# Reading an antibody interface with PilZ, swap by swap

The target is the pilus assembly protein PilZ from Sphingobium indicum: MRHPAQFRTSTLKEPVMLVDLSSAGCRIETTGIHLAEGQRVVVRPQGFEGLCATVIWSDYGAAGLAFETPLYQPLVDHLCRLSNIAAEMTEIAA

The starting antibody Fv, numbered sequentially along each chain: VH: EVQLVESGGGLVQPGGSLRLSCAASEFTFSSYYMSWVRQAPGKGLEWVSVIFTGGTALYADSVKGRFTISRDNSKNTLYLQMNSLRAEDTGVYYCARINGNSLDYWGQGTLVTVSS VL: DIQMTQSPSSLSASVGDRVTITCQASQDISKYLNWYQQKPGKAPKLLIFDATKLQTGVPSRFSASGSGTDFTFTISSLQPEDIATYYCHQANVSPETFGQGTRLEIK

Here is the predicted structure of the unmutated complex.
Amino acid sequence: MRHPAQFRTSTLKEPVMLVDLSSAGCRIETTGIHLAEGQRVVVRPQGFEGLCATVIWSDYGAAGLAFETPLYQPLVDHLCRLSNIAAEMTEIAA
Amino acid sequence: EVQLVESGGGLVQPGGSLRLSCAASEFTFSSYYMSWVRQAPGKGLEWVSVIFTGGTALYADSVKGRFTISRDNSKNTLYLQMNSLRAEDTGVYYCARINGNSLDYWGQGTLVTVSS
Amino acid sequence: DIQMTQSPSSLSASVGDRVTITCQASQDISKYLNWYQQKPGKAPKLLIFDATKLQTGVPSRFSASGSGTDFTFTISSLQPEDIATYYCHQANVSPETFGQGTRLEIK
């Protein structure tokens, strides 16, 4: 899955790519943001609301996040389907 | 105790419109996803729509393009705008609160009858 | 879309009987299945969530088990107030879907 998102901390707001999603957490791809393990963050998938999460691991260019509350499962399904449609349209246009 | 009270049902001709309301109380409405579920007379339950806290909505195929779910968090009210009504839309419409992955509280329902 | 099939469609039992209702999903829905009770003329009431968990305030004679595609709902000792229609409900994917219902009557 690849879905555009907005990432926020107390000090920054950046576009990121949401690349894995489950009810328990997600993985984001960034342009080199450094994040501390345990840091509280917000991820807002494009077309949806902000999701509160905690950084589980971080590397320059990627981070693994855990949601503070498990997501509603039909929402996870919906976002995954939107990402598949967006990826298909991008491949066709290229 | 959580309370959900639907209103706005009634008799309408095919092709007509109705707007249902669901007044919510005794919980922080703005923090919960909300759903509409309907039941045709003598039949089972059918999921109609869900609205998330930010206003994103999903619909059953049978109502997509005709029904619009909305919410006003300042008024603690959920709405269902029903346009281009058909006879098969006849039934009792329940609003329900989503908690986790279930519908933990339901209103009493409001009857919609679509008949010539 | 995920089809939910309940068995039986109706059933008659005596007070004190053990009652079992099954629900089968057309696809794997993990544990995202709920059970509701609807008494005549009333709104549905949540009894069981996440396949096995008893909602607060629901009597302990109600229980459920299963995961994946096959789910079971049980009333260990049927009471007169349990006359109702029971529905299973999958909340794994949209559109969410209900079983056709099981009508329970007392002999």
């Amino acid at each position: 899955m690849r879905h555009p998102a907005q990432f926020r901390t107390s000090t920054l707001k950046e576009p990121v790519m949401l690349v894995d999603l489950s009810s328990a957490g997600c993985r984001i791809e960034t342009t080199g943001i450094h994040l501390a393990e345990g840091q509280r963050v917000v991820v807002r998938p494009q077309g949806f609301e902000g999701l509160c999460a905690t950084v589980i691991w971080s590397d320059y260019g990627a981070a693994g996040l855990a949601f503070e509350t498990p997501l509603y499962q039909p929402l996870v399904d919906h976002l995954c389907r939107l990402s598949n449609i967006a990826a298909e349209m991008t491949e066709i246009a290229a | 105790e959580v309370q959900l009270v639907e209103s706005g049902g009634g008799l309408v001709q095919p092709g007509g419109s109705l707007r249902l309301s669901c007044a919510a109380s005794e919980f922080t409405f703005s923090s919960y996803y909300m759903s509409w579920v309907r039941q045709a007379p003598g039949k089972g339950l059918e999921w109609v729509s869900v609205i998330f806290t930010g206003g994103t909505a999903l619909y059953a195929d049978s109502v997509k393009g005709r029904f619009t779910i909305s919410r006003d968090n300042s008024k603690n009210t959920l709405y269902l705008q029903m346009n281009s009504l058909r006879a098969e839309d006849t039934g009792v419409y329940y609003c329900a609160r989503i908690n986790g992955n279930s519908l933990d509280y339901w209103g009493q329902g409001t009857l919609v009858t679509v008949s010539s | 879309d995920i089809q939910m099939t309940q068995s039986p469609s109706s059933l008659s039992a005596s007070v004190g009987d053990r009652v079992t209702i099954t629900c089968q999903a057309s696809q794997d829905i993990s544990k995202y299945l709920n059970w509701y009770q609807q008494k005549p003329g009333k709104a549905p009431k949540l009894l069981i969530f996440d396949a096995t968990k008893l909602q607060t305030g629901v009597p302990s004679r109600f229980s459920a088990s299963g995961s994946g595609t096959d789910f079971t709902f049980t009333i260990s000792s049927l009471q007169p107030e349990d006359i109702a229609t029971y529905y299973c409900h999958q909340a794994n994917v949209s559109p969410e879907t209900f079983g056709q219902g099981t009508r329970l009557e007392i002999k």

Every structure and effect described here comes from computational prediction rather than measurement.

## VH F52L with VL N92P and S94G

In CDR-H2, VH Phe52 packs against target Phe48, Tyr72 and Leu75. In CDR-L3, VL Asn92 only grazes the target, while Ser94 makes a backbone hydrogen bond to target Arg81. How does a candidate with leucine, proline and glycine in their places fare?

Predicted binding is much weaker, and the starting design remains the parent. No reliable pose emerges, so the contacts cannot tell us which swap is responsible.

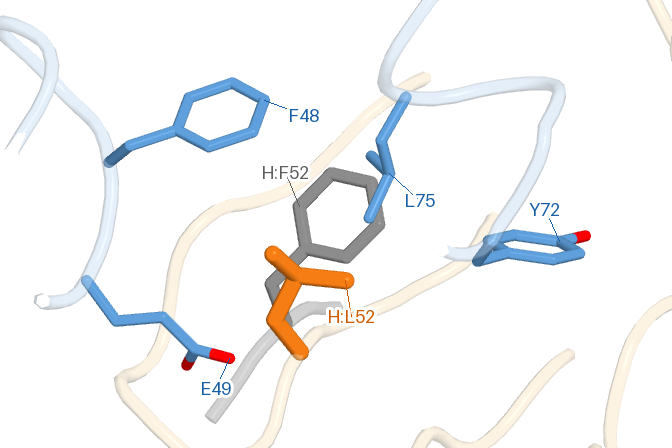
VH F52L beside target Phe48, Glu49, Tyr72 and Leu75, with the old side chain gray, the new one orange and target residues blue. Each close-up shows one of several predicted models, with close polar atoms joined by dashes; only those that persist from model to model count as bonds in the text.

## VH T53L

VH Thr53, in CDR-H2, hydrogen-bonds to target Glu49. What happens when leucine takes away its hydroxyl?

Predicted affinity increases, and this candidate becomes the parent. Leu53 packs against Glu49, while VH Tyr33 gains both packing and a hydrogen bond there. The glutamate probably benefits from having its carbon stem covered while its charged tip keeps a polar partner.

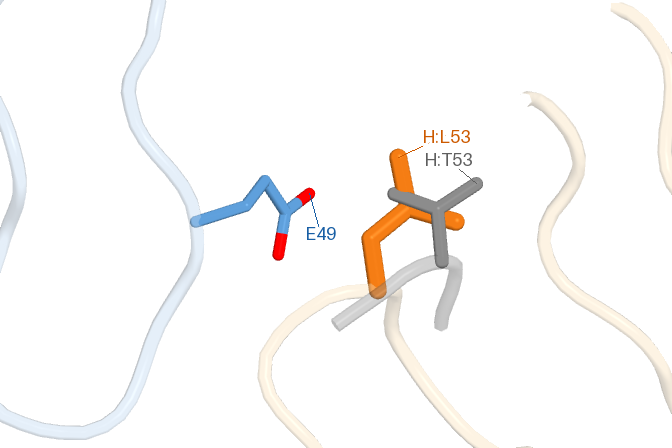
VH T53L with target Glu49.

## VH T56Q with VL S94A

In the parent, VH Thr56 of CDR-H2 rests on target Phe48 and hydrogen-bonds to the backbone of Gly47. VL Ser94 now just brushes target Pro74, Asp77 and Arg81. What do a longer polar side chain and a small nonpolar one do here?

The calculation favors the pair, and both carry forward. Gln56 keeps threonine's contacts and Ala94 remains marginal, so the contacts leave the gain unexplained.

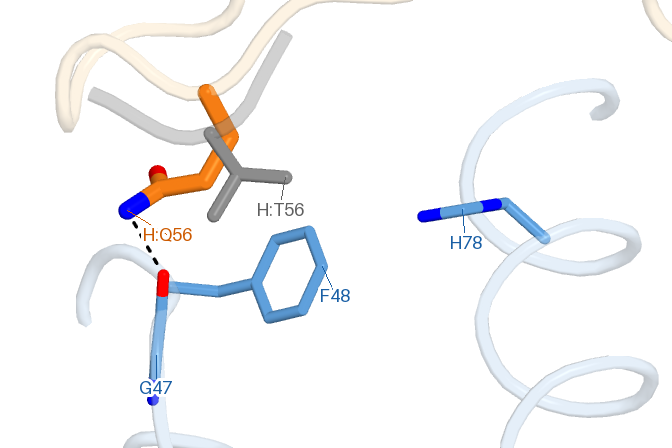
VH T56Q near target Gly47, Phe48 and His78.

## VH I98W and G100W with VL A91L

In CDR-H3, VH Ile98 packs on target Tyr72, which Gly100 skims. VL Ala91, in CDR-L3, lightly touches target Gln73 and Pro74. What follows from enlarging all three?

The candidate scores far below the parent and is dropped. Its pose is too uncertain to interpret, though crowding is a plausible cause.

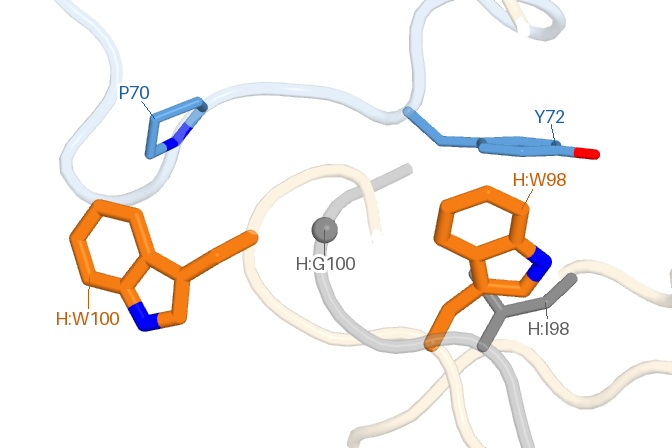
VH G100W and I98W near target Pro70 and Tyr72.

## VH Y33F and F52L

VH Tyr33, in CDR-H1, hydrogen-bonds to target Glu49 and packs on Glu49, Tyr72 and Leu75. VH Phe52 shares the latter two and adds Phe48. How does trimming both change things?

The swaps are predicted to destabilize the complex greatly and are not kept. Leu52 retains the same partners, but Phe33 holds only Tyr72. The missing hydroxyl may matter, although leucine could also fill its space less well.

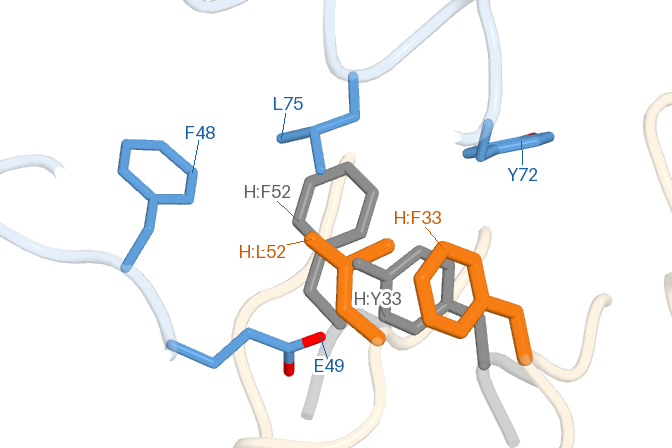
VH F52L and Y33F among target Phe48, Glu49, Tyr72 and Leu75.

## VH F52D

VH Phe52 lies against target Phe48, Tyr72 and Leu75, near Glu49. How does aspartate suit that setting?

Predicted affinity decreases sharply, so phenylalanine stays. Asp52 loses all three packing partners and brings its negative charge close to Glu49. Lost hydrophobic contact and repulsion probably both contribute.

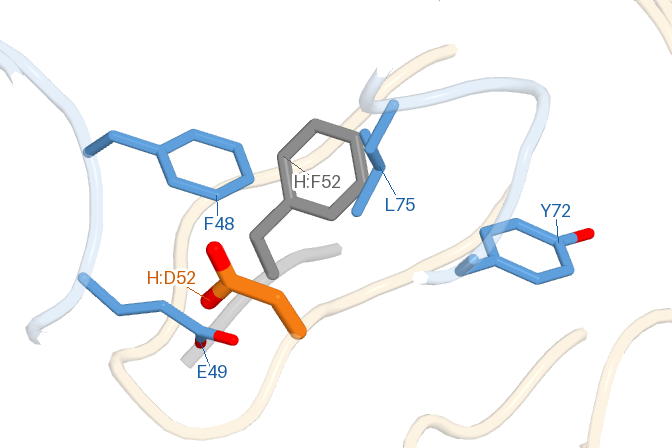
VH F52D with target Phe48, Glu49, Tyr72 and Leu75.

## VH Y33L and N101D

VH Tyr33 bridges target Glu49, Tyr72 and Leu75, and VH Asn101, in CDR-H3, hydrogen-bonds to the backbone of target Gln73. What comes of leucine and aspartate here?

The calculation strongly disfavors them, and the parent stands. Asp101 keeps the backbone bond, whereas Leu33, like Phe33 earlier, packs only on Tyr72. That repeated loss points toward Tyr33, though the new charge may also cost something.

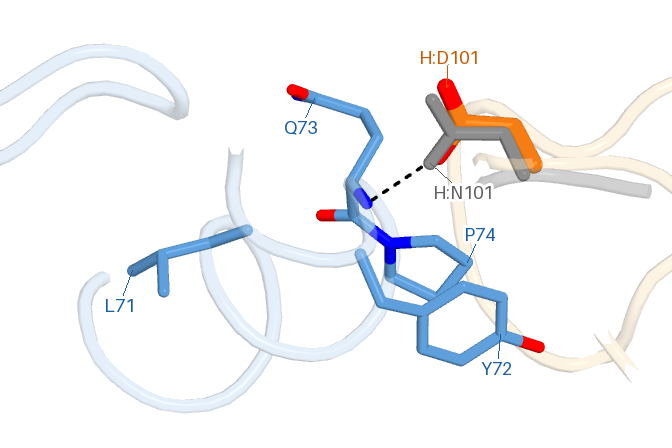
VH N101D beside target Leu71, Tyr72, Gln73 and Pro74.

## VH F52L, G100L and N101T

VH Phe52 packs on target Phe48, Tyr72 and Leu75, Gly100 grazes Tyr72, and Asn101 bonds to the Gln73 backbone. Where do two leucines and a threonine leave the design?

Predicted binding is far weaker, and none is retained. Leu100 reaches target Pro70, but Leu52 loses Tyr72, Thr101 trades the hydrogen bond for packing on Gln73, and VH Tyr33 slips off Leu75. The new contacts apparently cannot offset these losses.

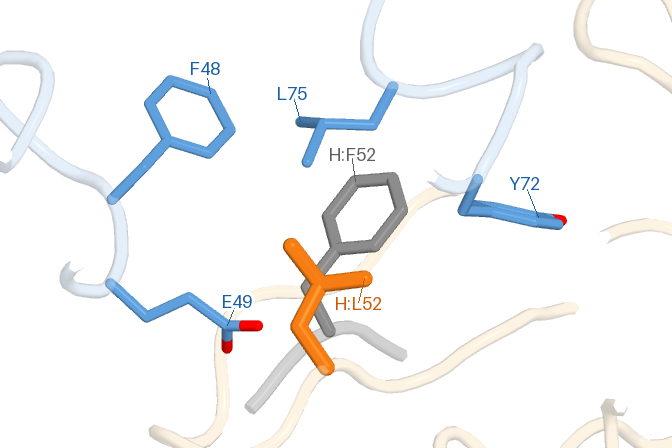
VH F52L against target Phe48, Glu49, Tyr72 and Leu75.

## VH G54A and L58T with VL V93R

In CDR-H2, VH Gly54 scarcely touches target Glu49, and Leu58 packs on target His78. VL Val93, in CDR-L3, rests on target Asp77, near Arg81. What is the net effect of alanine, threonine and arginine?

Together they are predicted to stabilize the complex, giving a new parent. Arg93 forms a salt bridge with Asp77, despite the like charge of Arg81 nearby. Ala54 packs on Phe48, and the backbones of Ala54 and Leu53 bond to Glu49. Thr58 keeps His78, which VH Phe52 now reaches too, while VH Gln56 loses its bond to Gly47. Charge pairing and a snugger CDR-H2 are both plausible reasons, and neither is isolated.

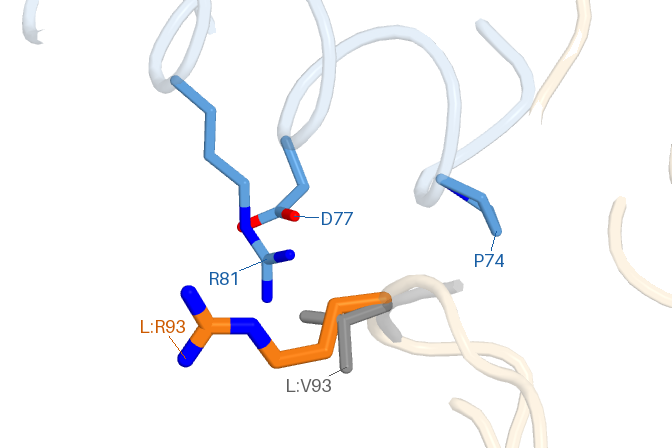
VL V93R near target Pro74, Asp77 and Arg81.

## VH T58H with VL Y32L

VH Thr58 packs on target His78. VL Tyr32, in CDR-L1, both packs on and hydrogen-bonds to target Gln73. How do histidine and leucine compare?

This candidate scores far below the parent and is set aside. His58 gains a hydrogen bond to His78, but Leu32 cannot make one with Gln73, and VH Phe52 loses Phe48. Either swap may have unsettled the fit.

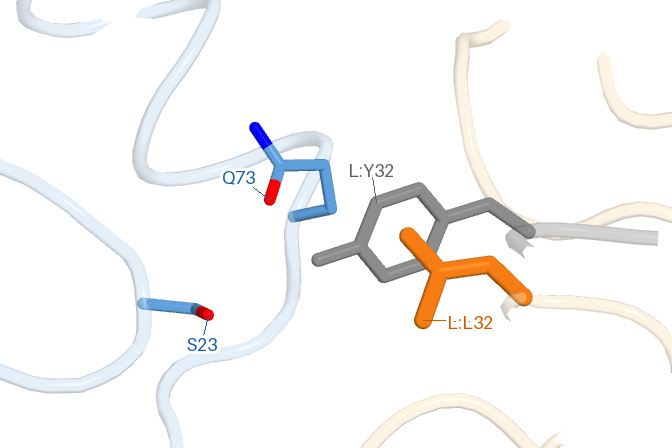
VL Y32L with target Ser23 and Gln73.

## VH V50I and L53F

At the base of CDR-H2, VH Val50 is barely in contact with target Tyr72. VH Leu53 packs on target Glu49 and bonds to it through the backbone. What does extra bulk at both positions bring?

Predicted affinity decreases steeply, leaving the parent unchanged. Ile50 packs on Tyr72 and Phe53 on Glu49, but that backbone bond disappears, as does the contact between VH Phe52 and Phe48. The larger side chains may displace the loop.

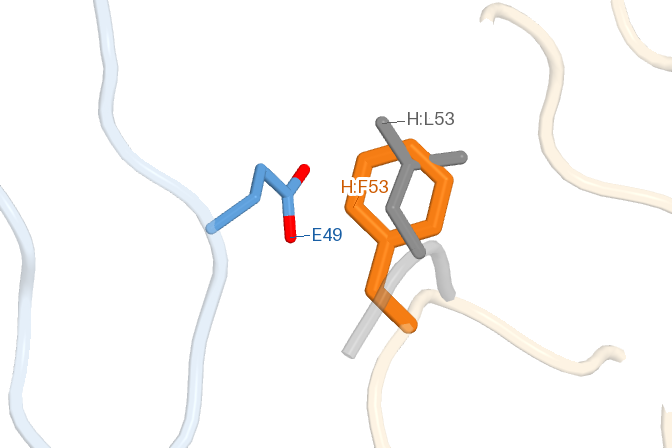
VH L53F next to target Glu49.

## VH F52W, A54P and T58D

VH Phe52 now contacts target Phe48, Tyr72, Leu75 and His78. VH Ala54 packs on Phe48 and offers its backbone to Glu49, while Thr58 touches His78. How does the loop respond to tryptophan, proline and aspartate?

The trio is heavily disfavored by the calculation and is discarded. Trp52 keeps all four partners, and Asp58 forms a salt bridge with target Arg81. However, proline has no backbone NH to donate, and positions 53 and 54 both lose their bonds to Glu49, a likely part of the cost.

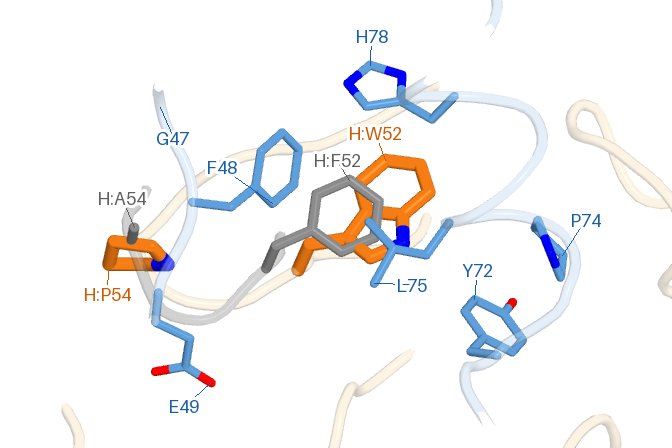
VH F52W and A54P with target Gly47, Phe48, Glu49, Tyr72, Pro74, Leu75 and His78.

## VH G100F with VL A91Y and R93K

VH Gly100 skims target Tyr72, VL Ala91 brushes target Gln73 and Pro74, and VL Arg93 pairs with target Asp77. What results from two added rings and a different positive side chain?

Predicted binding is much weaker, so the parent stays. Phe100 reaches target Thr69, and Tyr91 packs on Tyr72, Gln73 and Pro74. Yet Lys93 makes no salt bridge, and VH Leu53 and Asn101 lose their hydrogen bonds. The rings may gain contact by pushing polar partners out of alignment.

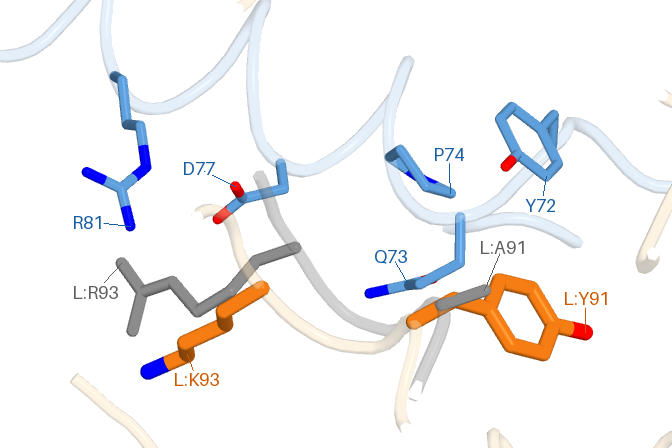
VL R93K and A91Y near target Tyr72, Gln73, Pro74, Asp77 and Arg81.

## VH I98P

VH Ile98 packs on target Tyr72 from CDR-H3. What changes with proline, which is also nonpolar?

The candidate scores below the parent, though not drastically, and isoleucine stays. Pro98 still meets Tyr72, but VH Tyr33 loses target Leu75. Proline's constrained backbone may shift the neighboring packing.

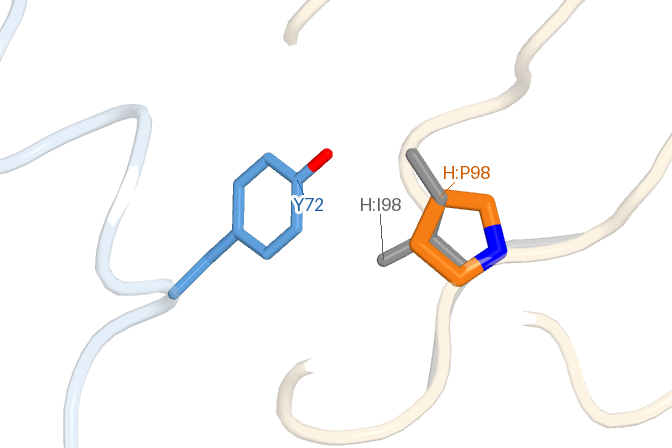
VH I98P against target Tyr72.

## VH F52V

VH Phe52 spans target Phe48, Tyr72, Leu75 and His78. How does valine, uncharged but smaller, perform?

It is predicted to destabilize the complex severely and is not adopted. Val52 packs only on Glu49, while VH Ala54 loses Phe48 and Thr58 loses His78. As aspartate also failed here, the position seems to need reach as well as hydrophobicity.

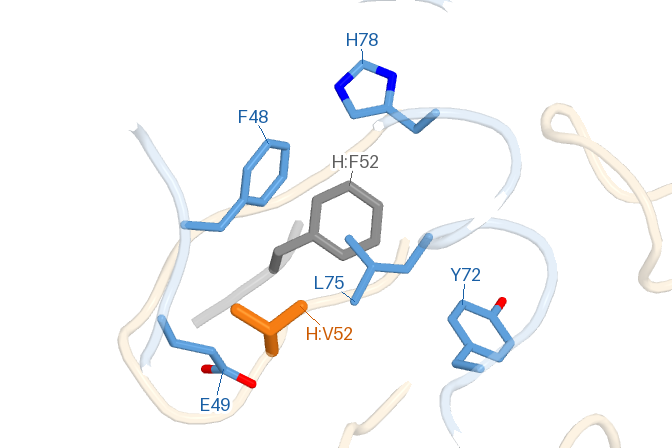
VH F52V amid target Phe48, Glu49, Tyr72, Leu75 and His78.

## What PilZ asks of a binder

The best design carries VH T53L, G54A, T56Q and L58T with VL V93R and S94A. It scores far above the start, with a confidently modelled interface.

Its sequence is: VH: EVQLVESGGGLVQPGGSLRLSCAASEFTFSSYYMSWVRQAPGKGLEWVSVIFLAGQATYADSVKGRFTISRDNSKNTLYLQMNSLRAEDTGVYYCARINGNSLDYWGQGTLVTVSS VL: DIQMTQSPSSLSASVGDRVTITCQASQDISKYLNWYQQKPGKAPKLLIFDATKLQTGVPSRFSASGSGTDFTFTISSLQPEDIATYYCHQANRAPETFGQGTRLEIK

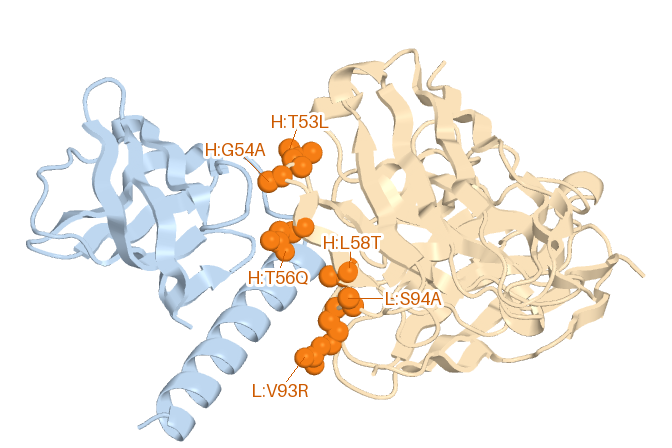
The whole final complex, with the target pale blue, the binder pale orange and side chains that differ from the start as orange spheres.

The predictions favor phenylalanine at VH 52, spanning target Phe48, Tyr72, Leu75 and His78, with VH Tyr33 and Ile98 also packing on Tyr72. Around target Glu49 they favor leucine at VH 53, the Tyr33 hydroxyl and backbone hydrogen bonds from VH 53 and 54.

The preferred design also supplies polar partners: VH Asn101 and VL Tyr32 for target Gln73, VL Glu96 for Tyr72, VL Arg93 for Asp77, and the VL Ala94 backbone for Arg81. Support for these is less direct, since none was changed alone.

The calculations argue against a small or acidic residue at VH 52 and proline at VH 98. From combined swaps, they also caution against replacing VH Tyr33, placing proline at VH 54, or enlarging VH Gly100 and VL Ala91. Added bulk repeatedly scores poorly when hydrogen bonds to Glu49 or Gln73 are lost along the way.